# Side-chain choices in a minibinder against an Ig-like domain

The starting design was an 80-residue helical minibinder that lay across the strands and loops of its target, an Ig-like domain-containing protein. The target sequence shown may be just one domain of that protein.

Target: IGKAGTAKEVITRTVKVTNVGRPSMAEDRSTVTAATGMTVTPASASVVKGQSTTLTVAFQPEGVTDKSFRAVSADKTKATVSVSGMTITVNGVAAGKVNIPVVSSNGEFAAVAEITVTAS

Starting design: DRRLADFLFNRLEDLSNRAAEVMSDRRARRRLIRRIRRFRNFIRRLIRRAGRRSKQRKMFEVIEKGLNSMLKRLESADSQ

Backbone model:
């Protein structure tokens, strides 16, 4: 039984995971890693009006293949948002508090960041 | 599902854009408050029905929090 398993186990690994080296380009159909969580960090932050701060989105576990998400400002008169990569840039517009809903593109994970915009 | 997530977040973003536009128009602000309340009621129904489909429940709850924040702001401005 030298290697764990036998020819049967090797066949199973070929169906799900290719051999050592590079997974054949079965175009990654067998390499999709589903997310089990999403976080937005920090969960709250302050920014001076006229300036920006950033929030970072992360999916768990590392290696998740679909990391797409959306973010919306609940009050664009207080703060606006833009997304680049895994970073949400929050631009302060006017003093006040505002929530930033964030959701994974398939709707399975969501979080809210609270932003306090200060006058100075 | 992605279609539902897109629909709901597009609607949330549209309402947020409108909220910024109605700051000086009391009549439009009151109409927007009613639209937001109707959408929130719809979201609340989704939350109640999602017990079996819990994967999207958190998305609905996050959207509701956003709608509550919009309403708190708009209703406060309207009472002044």
């Amino acid at each position: 039984i030298g290697k764990a398993g036998t020819a049967k186990e090797v066949i199973t690994r070929t169906v799900k995971v290719t051999n050592v080296g590079r997974p054949s380009m079965a175009e990654d159909r067998s390499t999709v890693t589903a997310a089990t969580g999403m976080t937005v960090t920090p969960a709250s932050a302050s920014v001076v009006k006229g300036q920006s701060t950033t929030l970072t989105v992360a999916f768990q576990p590392e290696g998740v293949t679909d990391k797409s998400f959306r973010a919306v400002s609940a009050d664009k008169t207080k703060a606006t948002v833009s997304v680049s990569g895994m970073t949400i840039t929050v631009n302060g517009v006017a003093a006040g508090k505002v929530n930033i809903p964030v959701v994974s593109s398939n709707g399975e994970f969501a979080a809210v960041a609270e932003i306090t915009v200060t006058a100075s | 599902d992605r279609r539902l997530a897109d629909f709901l977040f597009n609607r949330l973003e549209d309402l947020s854009n409108r909220a910024a536009e109605v700051m000086s128009d009391r009549r439009a602000r009151r109409r927007l408050i009613r639209r937001i309340r109707r959408f929130r009621n719809f979201i609340r129904r989704l939350i109640r029905r999602a017990g079996r489909r819990s994967k999207q429940r958190k998305m609905f709850e996050v959207i509701e929090k956003g709608l509550n924040s919009m309403l708190k702001r708009l209703e406060s401005a309207d009472s002044q």

All structures and binding effects described here came from computer prediction, and none was measured in a laboratory.

The binder's helices 1 and 3 formed most of the interface. Its Phe9, Leu12, Met59 and Val62 covered a nonpolar patch comprising the target's Val72, Pro101, Val103 and Ala110 to Val112. On helix 1, Asp6, Asn10 and Glu13 gathered around the target's Arg70, while Glu13 and Asn17 reached its Lys76. On helix 3, Ser69, Met70 and Arg73 met the target's Asn99, Ala74 and Asp75, respectively.

A script chose the mutations. Each mutant was built from, and compared with, the incumbent, the leading design at that point.

## The strand face and its charged border

Val62Tyr was predicted to bind far worse. The binder's valine had touched the target's Pro101 as well as Ala110, Ala111 and Val112, but tyrosine no longer reached the proline. The binder's Leu12, Ser69 and Met70 also lost contacts, suggesting that the large ring disturbed the seating of both helices.

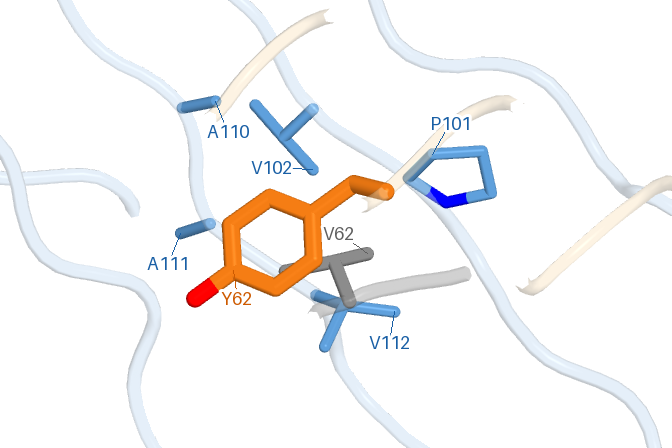
Val62Tyr near the target's Pro101 and Ala110 to Val112, with the old side chain in gray, the new one in orange and target residues in blue. In every panel, a dashed line is a polar contact in that particular model; the discussion ignores those that don't recur across predictions.

With Ala5Val + Asp6Ile + Leu12Met + Asn17Gln, predicted affinity decreased sharply. Isoleucine could not replace the aspartate's salt bridge to the target's Arg70 and rested against its Gly107 instead. Met12 kept the leucine's partners, and Gln17 still hydrogen-bonded to the target's Lys76. The binder shifted as a whole, however, and its Glu13 lost the salt bridge to that lysine. The loss could not be assigned to one mutation.

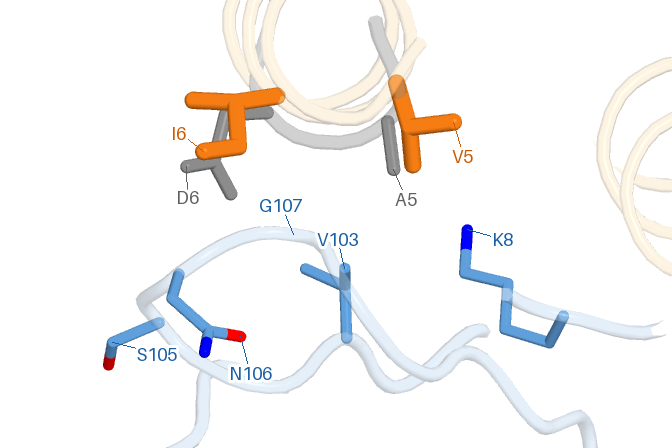
Asp6Ile and Ala5Val near the target's Val103 and Ser105 to Gly107, with the old binder superimposed on the new pose.

Asp6Gly + Asn10Ser + Met59Leu + Arg73Phe came out far behind in the prediction. The Gly6 backbone and Ser10 made hydrogen bonds to the target's Arg70, but the aspartate's charge pairing was gone. Leu59 kept the target's Val103 and lost Gly107, while Phe73 traded a salt bridge with the target's Asp75 for simple contact with Asp75 and Thr77. Glycine also tends to destabilize helices, so there were several plausible causes.

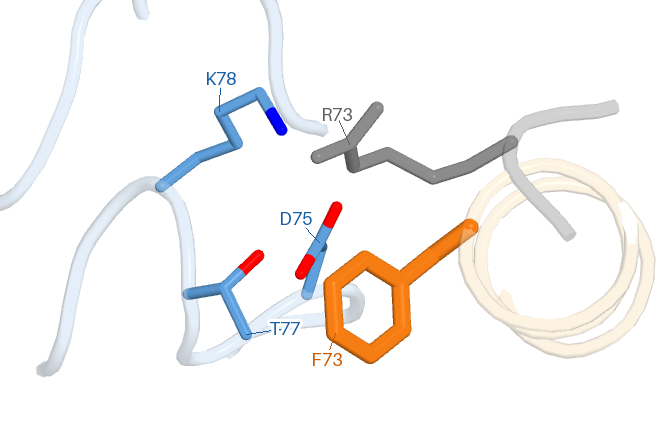
Arg73Phe beside the target's Asp75, Thr77 and Lys78.

The mutant Ala5Glu + Asp6Leu + Glu13Ala + Gln56Leu was expected to be a much weaker binder. The model could not place it reliably, so only the old contacts offered clues. The binder's positions 5 and 56 had scarcely met the target, whereas Asp6 and Glu13 had both paired with its Arg70. Stripping those acids from a positively charged surface may have been costly.

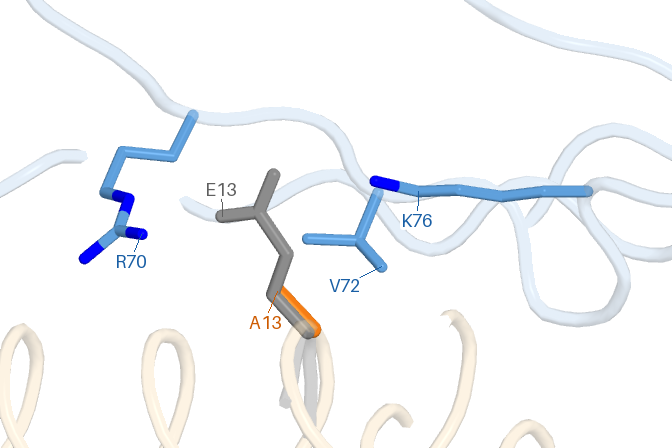
Glu13Ala near the target's Arg70, Val72 and Lys76, with the mutant superimposed on the earlier design's pose.

On its own, Leu12Met was predicted to bind worse. Methionine touched the target's Val72 and Pro101 just as leucine had, although the neighboring binder residue Glu13 lost its salt bridge to the target's Lys76. The contacts explained little, but branched leucine may have fitted the patch more snugly than a flexible, unbranched chain.

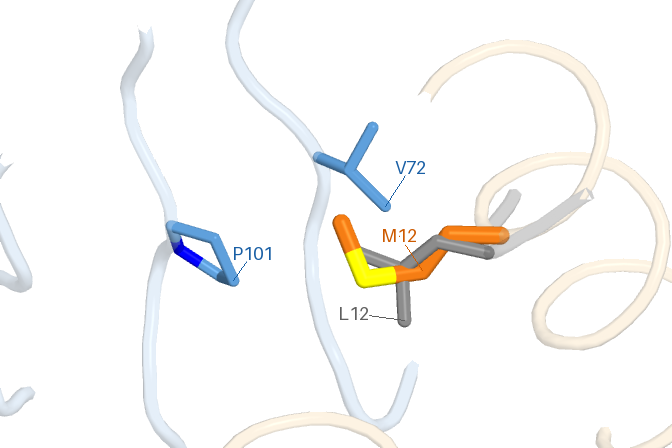
Leu12Met against the target's Val72 and Pro101.

Val62Trp was predicted to be severely damaging. No trustworthy binding arrangement emerged to replace the one in which valine sat between the target's Pro101 and Ala110 to Val112. As with tyrosine, the likely explanation was too little room for an aromatic ring.

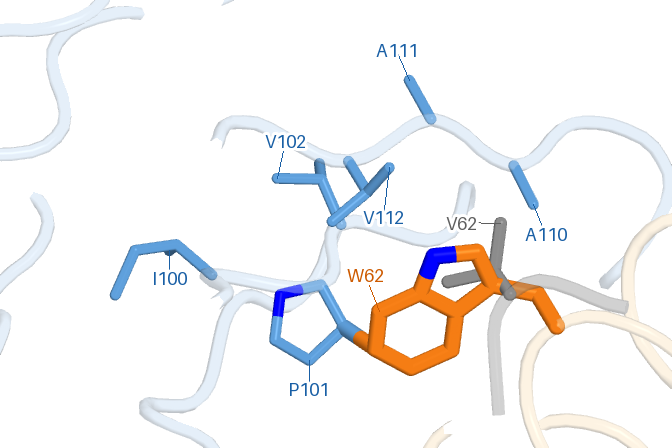
Val62Trp beside the target's Ile100 to Val102 and Ala110 to Val112.

## Nonpolar contacts and the flanks of helix 1

Predicted affinity decreased greatly with Met70Val. Both side chains touched the target's Ala74, and the binder's Phe9 and Ser16 even gained contacts, so the interface did not account for the result. Valine is shorter than methionine and less comfortable in a helix, which might have affected the binder's own structure.

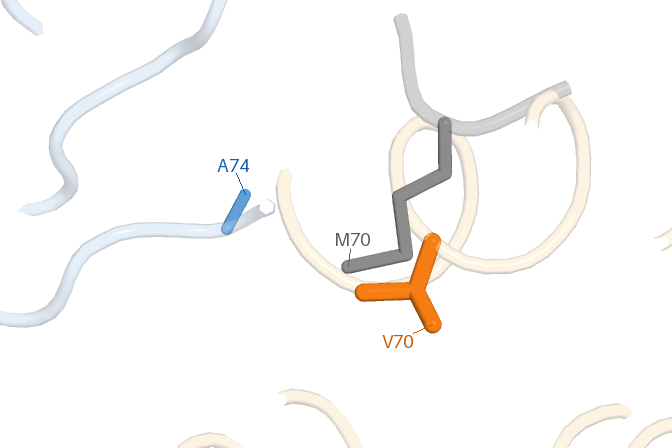
Met70Val next to the target's Ala74.

Leu12Glu came out far behind in the prediction, and its position on the target was uncertain. Leucine had covered the target's Val72 and Pro101, whose side chains offer a carboxylate neither an opposite charge nor a hydrogen bond. Burying glutamate there would probably have cost it its surrounding water with nothing in return.

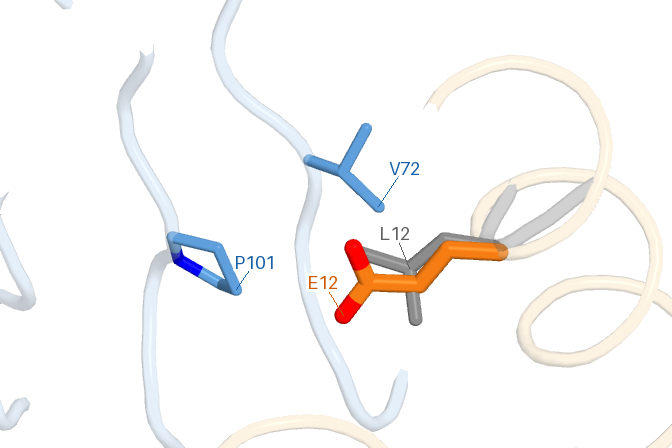
Leu12Glu near the target's Val72 and Pro101, with the mutant overlaid on the earlier design's pose.

Arg2Asn + Phe9Trp + Ala20Tyr + Lys55Arg was predicted to bind much worse. Trp9 kept the phenylalanine's partners and added the target's Val102. Asn2 and Tyr20 settled against the target's Asn106 and its Lys76 and Thr77, respectively, while Arg55 stayed by its Glu108. Meanwhile, the binder's Leu12 lost the target's Pro101, and Glu13 lost its salt bridge to Arg70. The added bulk may have displaced existing interactions, though no single mutation could be blamed.

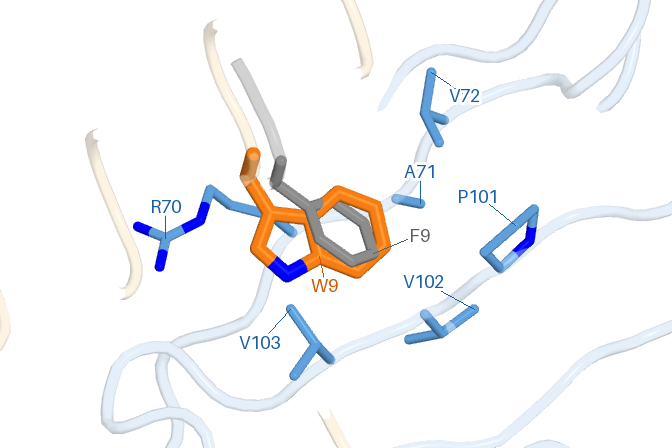
Phe9Trp among the target's Arg70 to Val72 and Pro101 to Val103.

Arg2Tyr + Glu13Leu + Lys55Arg + Lys58Ile was expected to be a weaker binder. Tyr2 gained a hydrogen bond to the target's Asp66 and lay against its Ser105 and Asn106. Arg55 extended to the target's Phe109, and Ile58 kept its Ala110. Leu13 preserved contact with the target's Val72 but could not form the glutamate's salt bridges to Arg70 and Lys76, a loss that may have outweighed the gains.

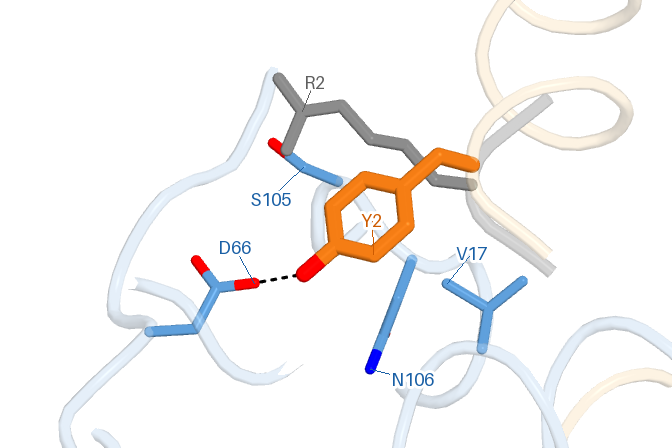
Arg2Tyr near the target's Asp66, Ser105 and Asn106, with the old binder superimposed on the new pose.

## The strand around the target's Asn99 and the adjoining loop

Ser69Gln was expected to be a much stronger binder and became the incumbent. Serine had made only a hydrogen bond to the target's Asn99. The longer glutamine lay against the target's Ala74, Val98 and Asn99 and hydrogen-bonded to the Asn99 backbone. Its reach and its amide, which can both donate and accept hydrogen bonds, appeared well suited to this strand. The gain came despite lost salt bridges from the binder's Asp6 to the target's Arg70 and from Glu13 to the target's Lys76, so neither pairing seemed indispensable.

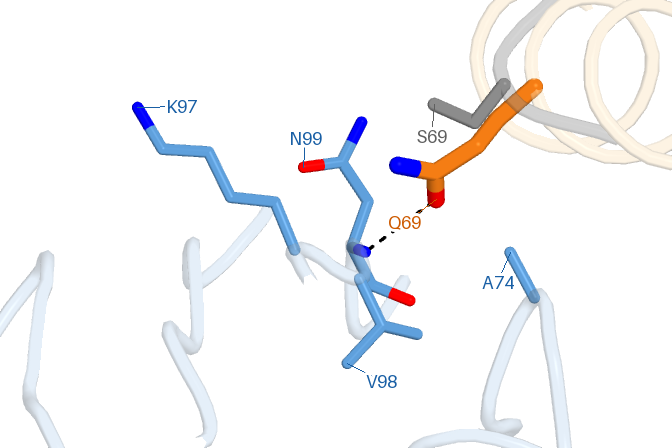
Ser69Gln beside the target's Ala74 and Lys97 to Asn99.

Ala20His + Lys55Asn + Val62Thr + Gln69Ile was predicted to be highly damaging, and no dependable model of the complex resulted. Isoleucine lacked the amide that had bonded to the target's Asn99 backbone, and threonine brought a hydroxyl to the nonpolar site by its Pro101. Either could have mattered, as could the mutations at the rim, near the target's Lys76 and Glu108.

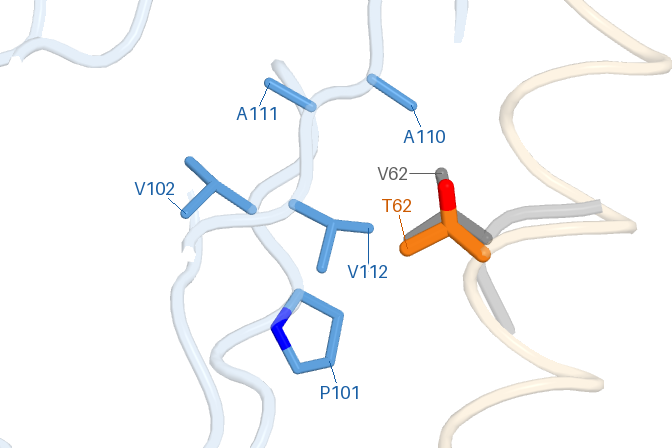
Val62Thr near the target's Pro101, Val102 and Ala110 to Val112.

Arg73Lys left predicted affinity essentially unchanged, and the incumbent kept its arginine. Lysine reproduced the salt bridge to the target's Asp75 and the hydrogen bond to its Thr77, and it sat similarly close to the like-charged Lys78. The two basic side chains seemed interchangeable here.

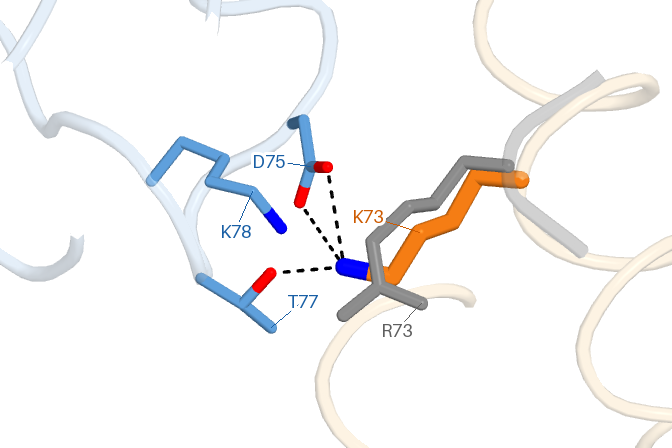
Arg73Lys beside the target's Asp75, Thr77 and Lys78.

Ser16Ala was predicted to be tolerated, with no real gain, and was not carried forward. Alanine gave up the serine's hydrogen bond to the backbone of the target's Ser73 and only grazed that loop, while the binder's Asp6 regained its salt bridge to the target's Arg70. The serine's bond apparently contributed little, or its loss was offset.

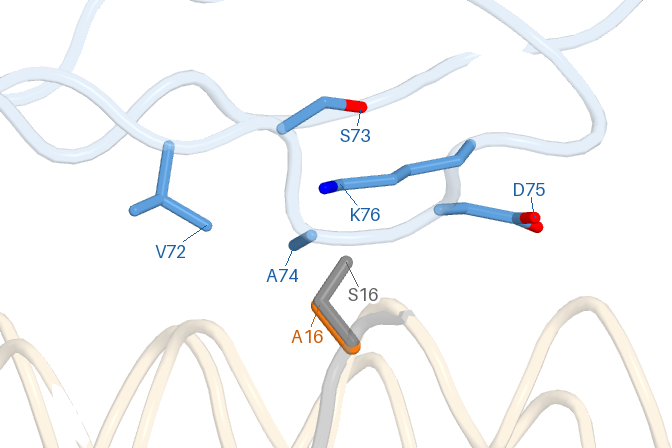
Ser16Ala alongside the target's Val72 to Lys76.

Asp1Met + Ala20Pro + Arg49Ala + Lys65Leu came out ahead in the prediction and became the incumbent. Met1 kept the backbone hydrogen bond to the target's Asn106, Pro20 remained at the fringe, and position 49 had no consistent target contact before or after. Leu65 rested on the target's Asn99, which lysine had only brushed. The binder's Gln69 now hydrogen-bonded to both the side chain and backbone of that asparagine, and to the backbone of the target's Lys97. Leucine may have helped organize this region, but its effect was not isolated.

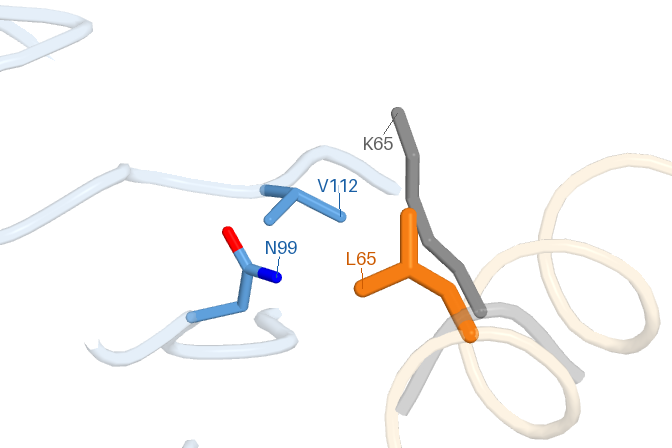
Lys65Leu near the target's Asn99 and Val112.

For Asp6Ser + Ser16Ala + Asn17Thr + Gln69Gly, predicted affinity decreased steeply. Position 6 stayed marginal, Ala16 touched the target's Lys76, and Thr17 kept the hydrogen bond to that lysine. Gly69, however, lost all of the glutamine's interactions with the target's Ala74 and Lys97 to Asn99. Given the earlier gain from glutamine alone, this was the likeliest cause, although the other mutations may have contributed.

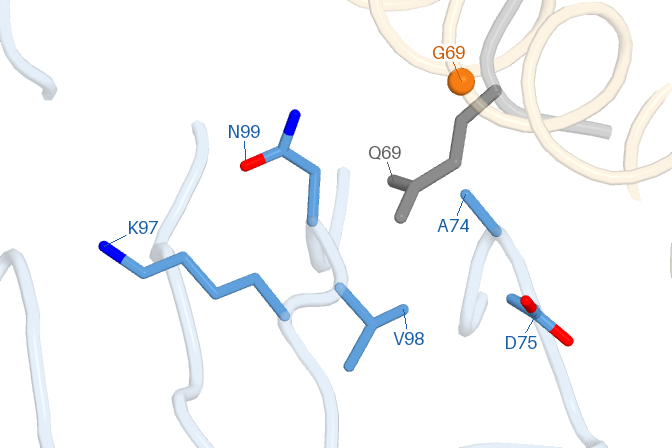
Gln69Gly near the target's Ala74, Asp75 and Lys97 to Asn99.

Ala5Val + Gln56Met + Leu65Val + Arg73Met came out about level in the prediction, so the incumbent stayed. Val5 gained contact with the target's Ser105, Met56 remained peripheral, and Val65 touched its Asn99 and Val112. Met73 lay against the target's Asp75 and Thr77 without the arginine's polar bonds, but also without its repulsion from Lys78. A positive charge thus seemed optional here, at least alongside these other mutations.

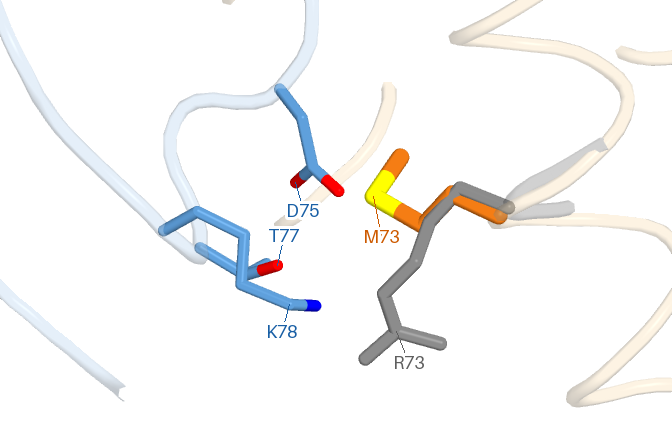
Arg73Met beside the target's Asp75, Thr77 and Lys78.

Met70Val, now made in the incumbent carrying Leu65 and Gln69, was predicted to bind far worse. This time valine hardly reached the target's Ala74, where methionine had made firm contact. Because valine had also fared badly when that contact survived, lost reach was probably only part of the explanation.

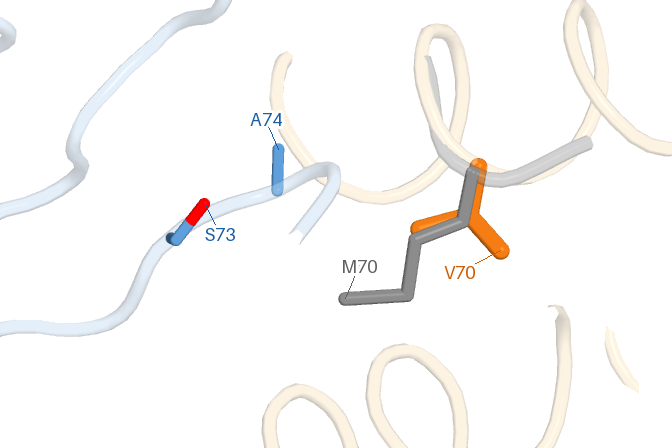
Met70Val near the target's Ser73 and Ala74.

## The interface as a whole

The best design overall carried Asp1Met + Ala20Pro + Arg49Ala + Lys65Leu + Ser69Gln. It was predicted to bind far better than the starting design, and its interface was modelled with confidence.

Final design: MRRLADFLFNRLEDLSNRAPEVMSDRRARRRLIRRIRRFRNFIRRLIRAAGRRSKQRKMFEVIELGLNQMLKRLESADSQ

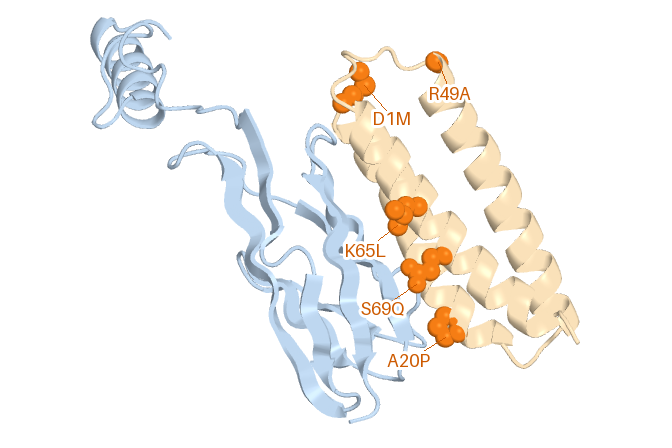
The final complex, with the target in pale blue, the binder in pale orange and side chains that differ from the start as orange spheres.

The predictions favored a closely fitted nonpolar center, with the binder's Phe9, Leu12, Met59 and Val62 over the target's Val72, Pro101, Val103, Ala110 and Val112. They disfavored aromatic rings at position 62, methionine or especially glutamate at 12, and valine in place of Met70. Evidence for keeping Phe9 and Met59 was weaker, since both changed only in combinations.

The clearest gain came from glutamine at binder position 69, long and polar enough to bond to the target's backbone around Asn99. A nonpolar neighbor at 65 was compatible with it. Mutants that removed Glu13, the acid facing the target's Arg70, also fell behind, though always alongside other changes, while binder positions 16 and 73 allowed some latitude. Overall, the predictions favored a snug nonpolar core, an acid beside the target's Arg70 and an amide reaching its Asn99 strand.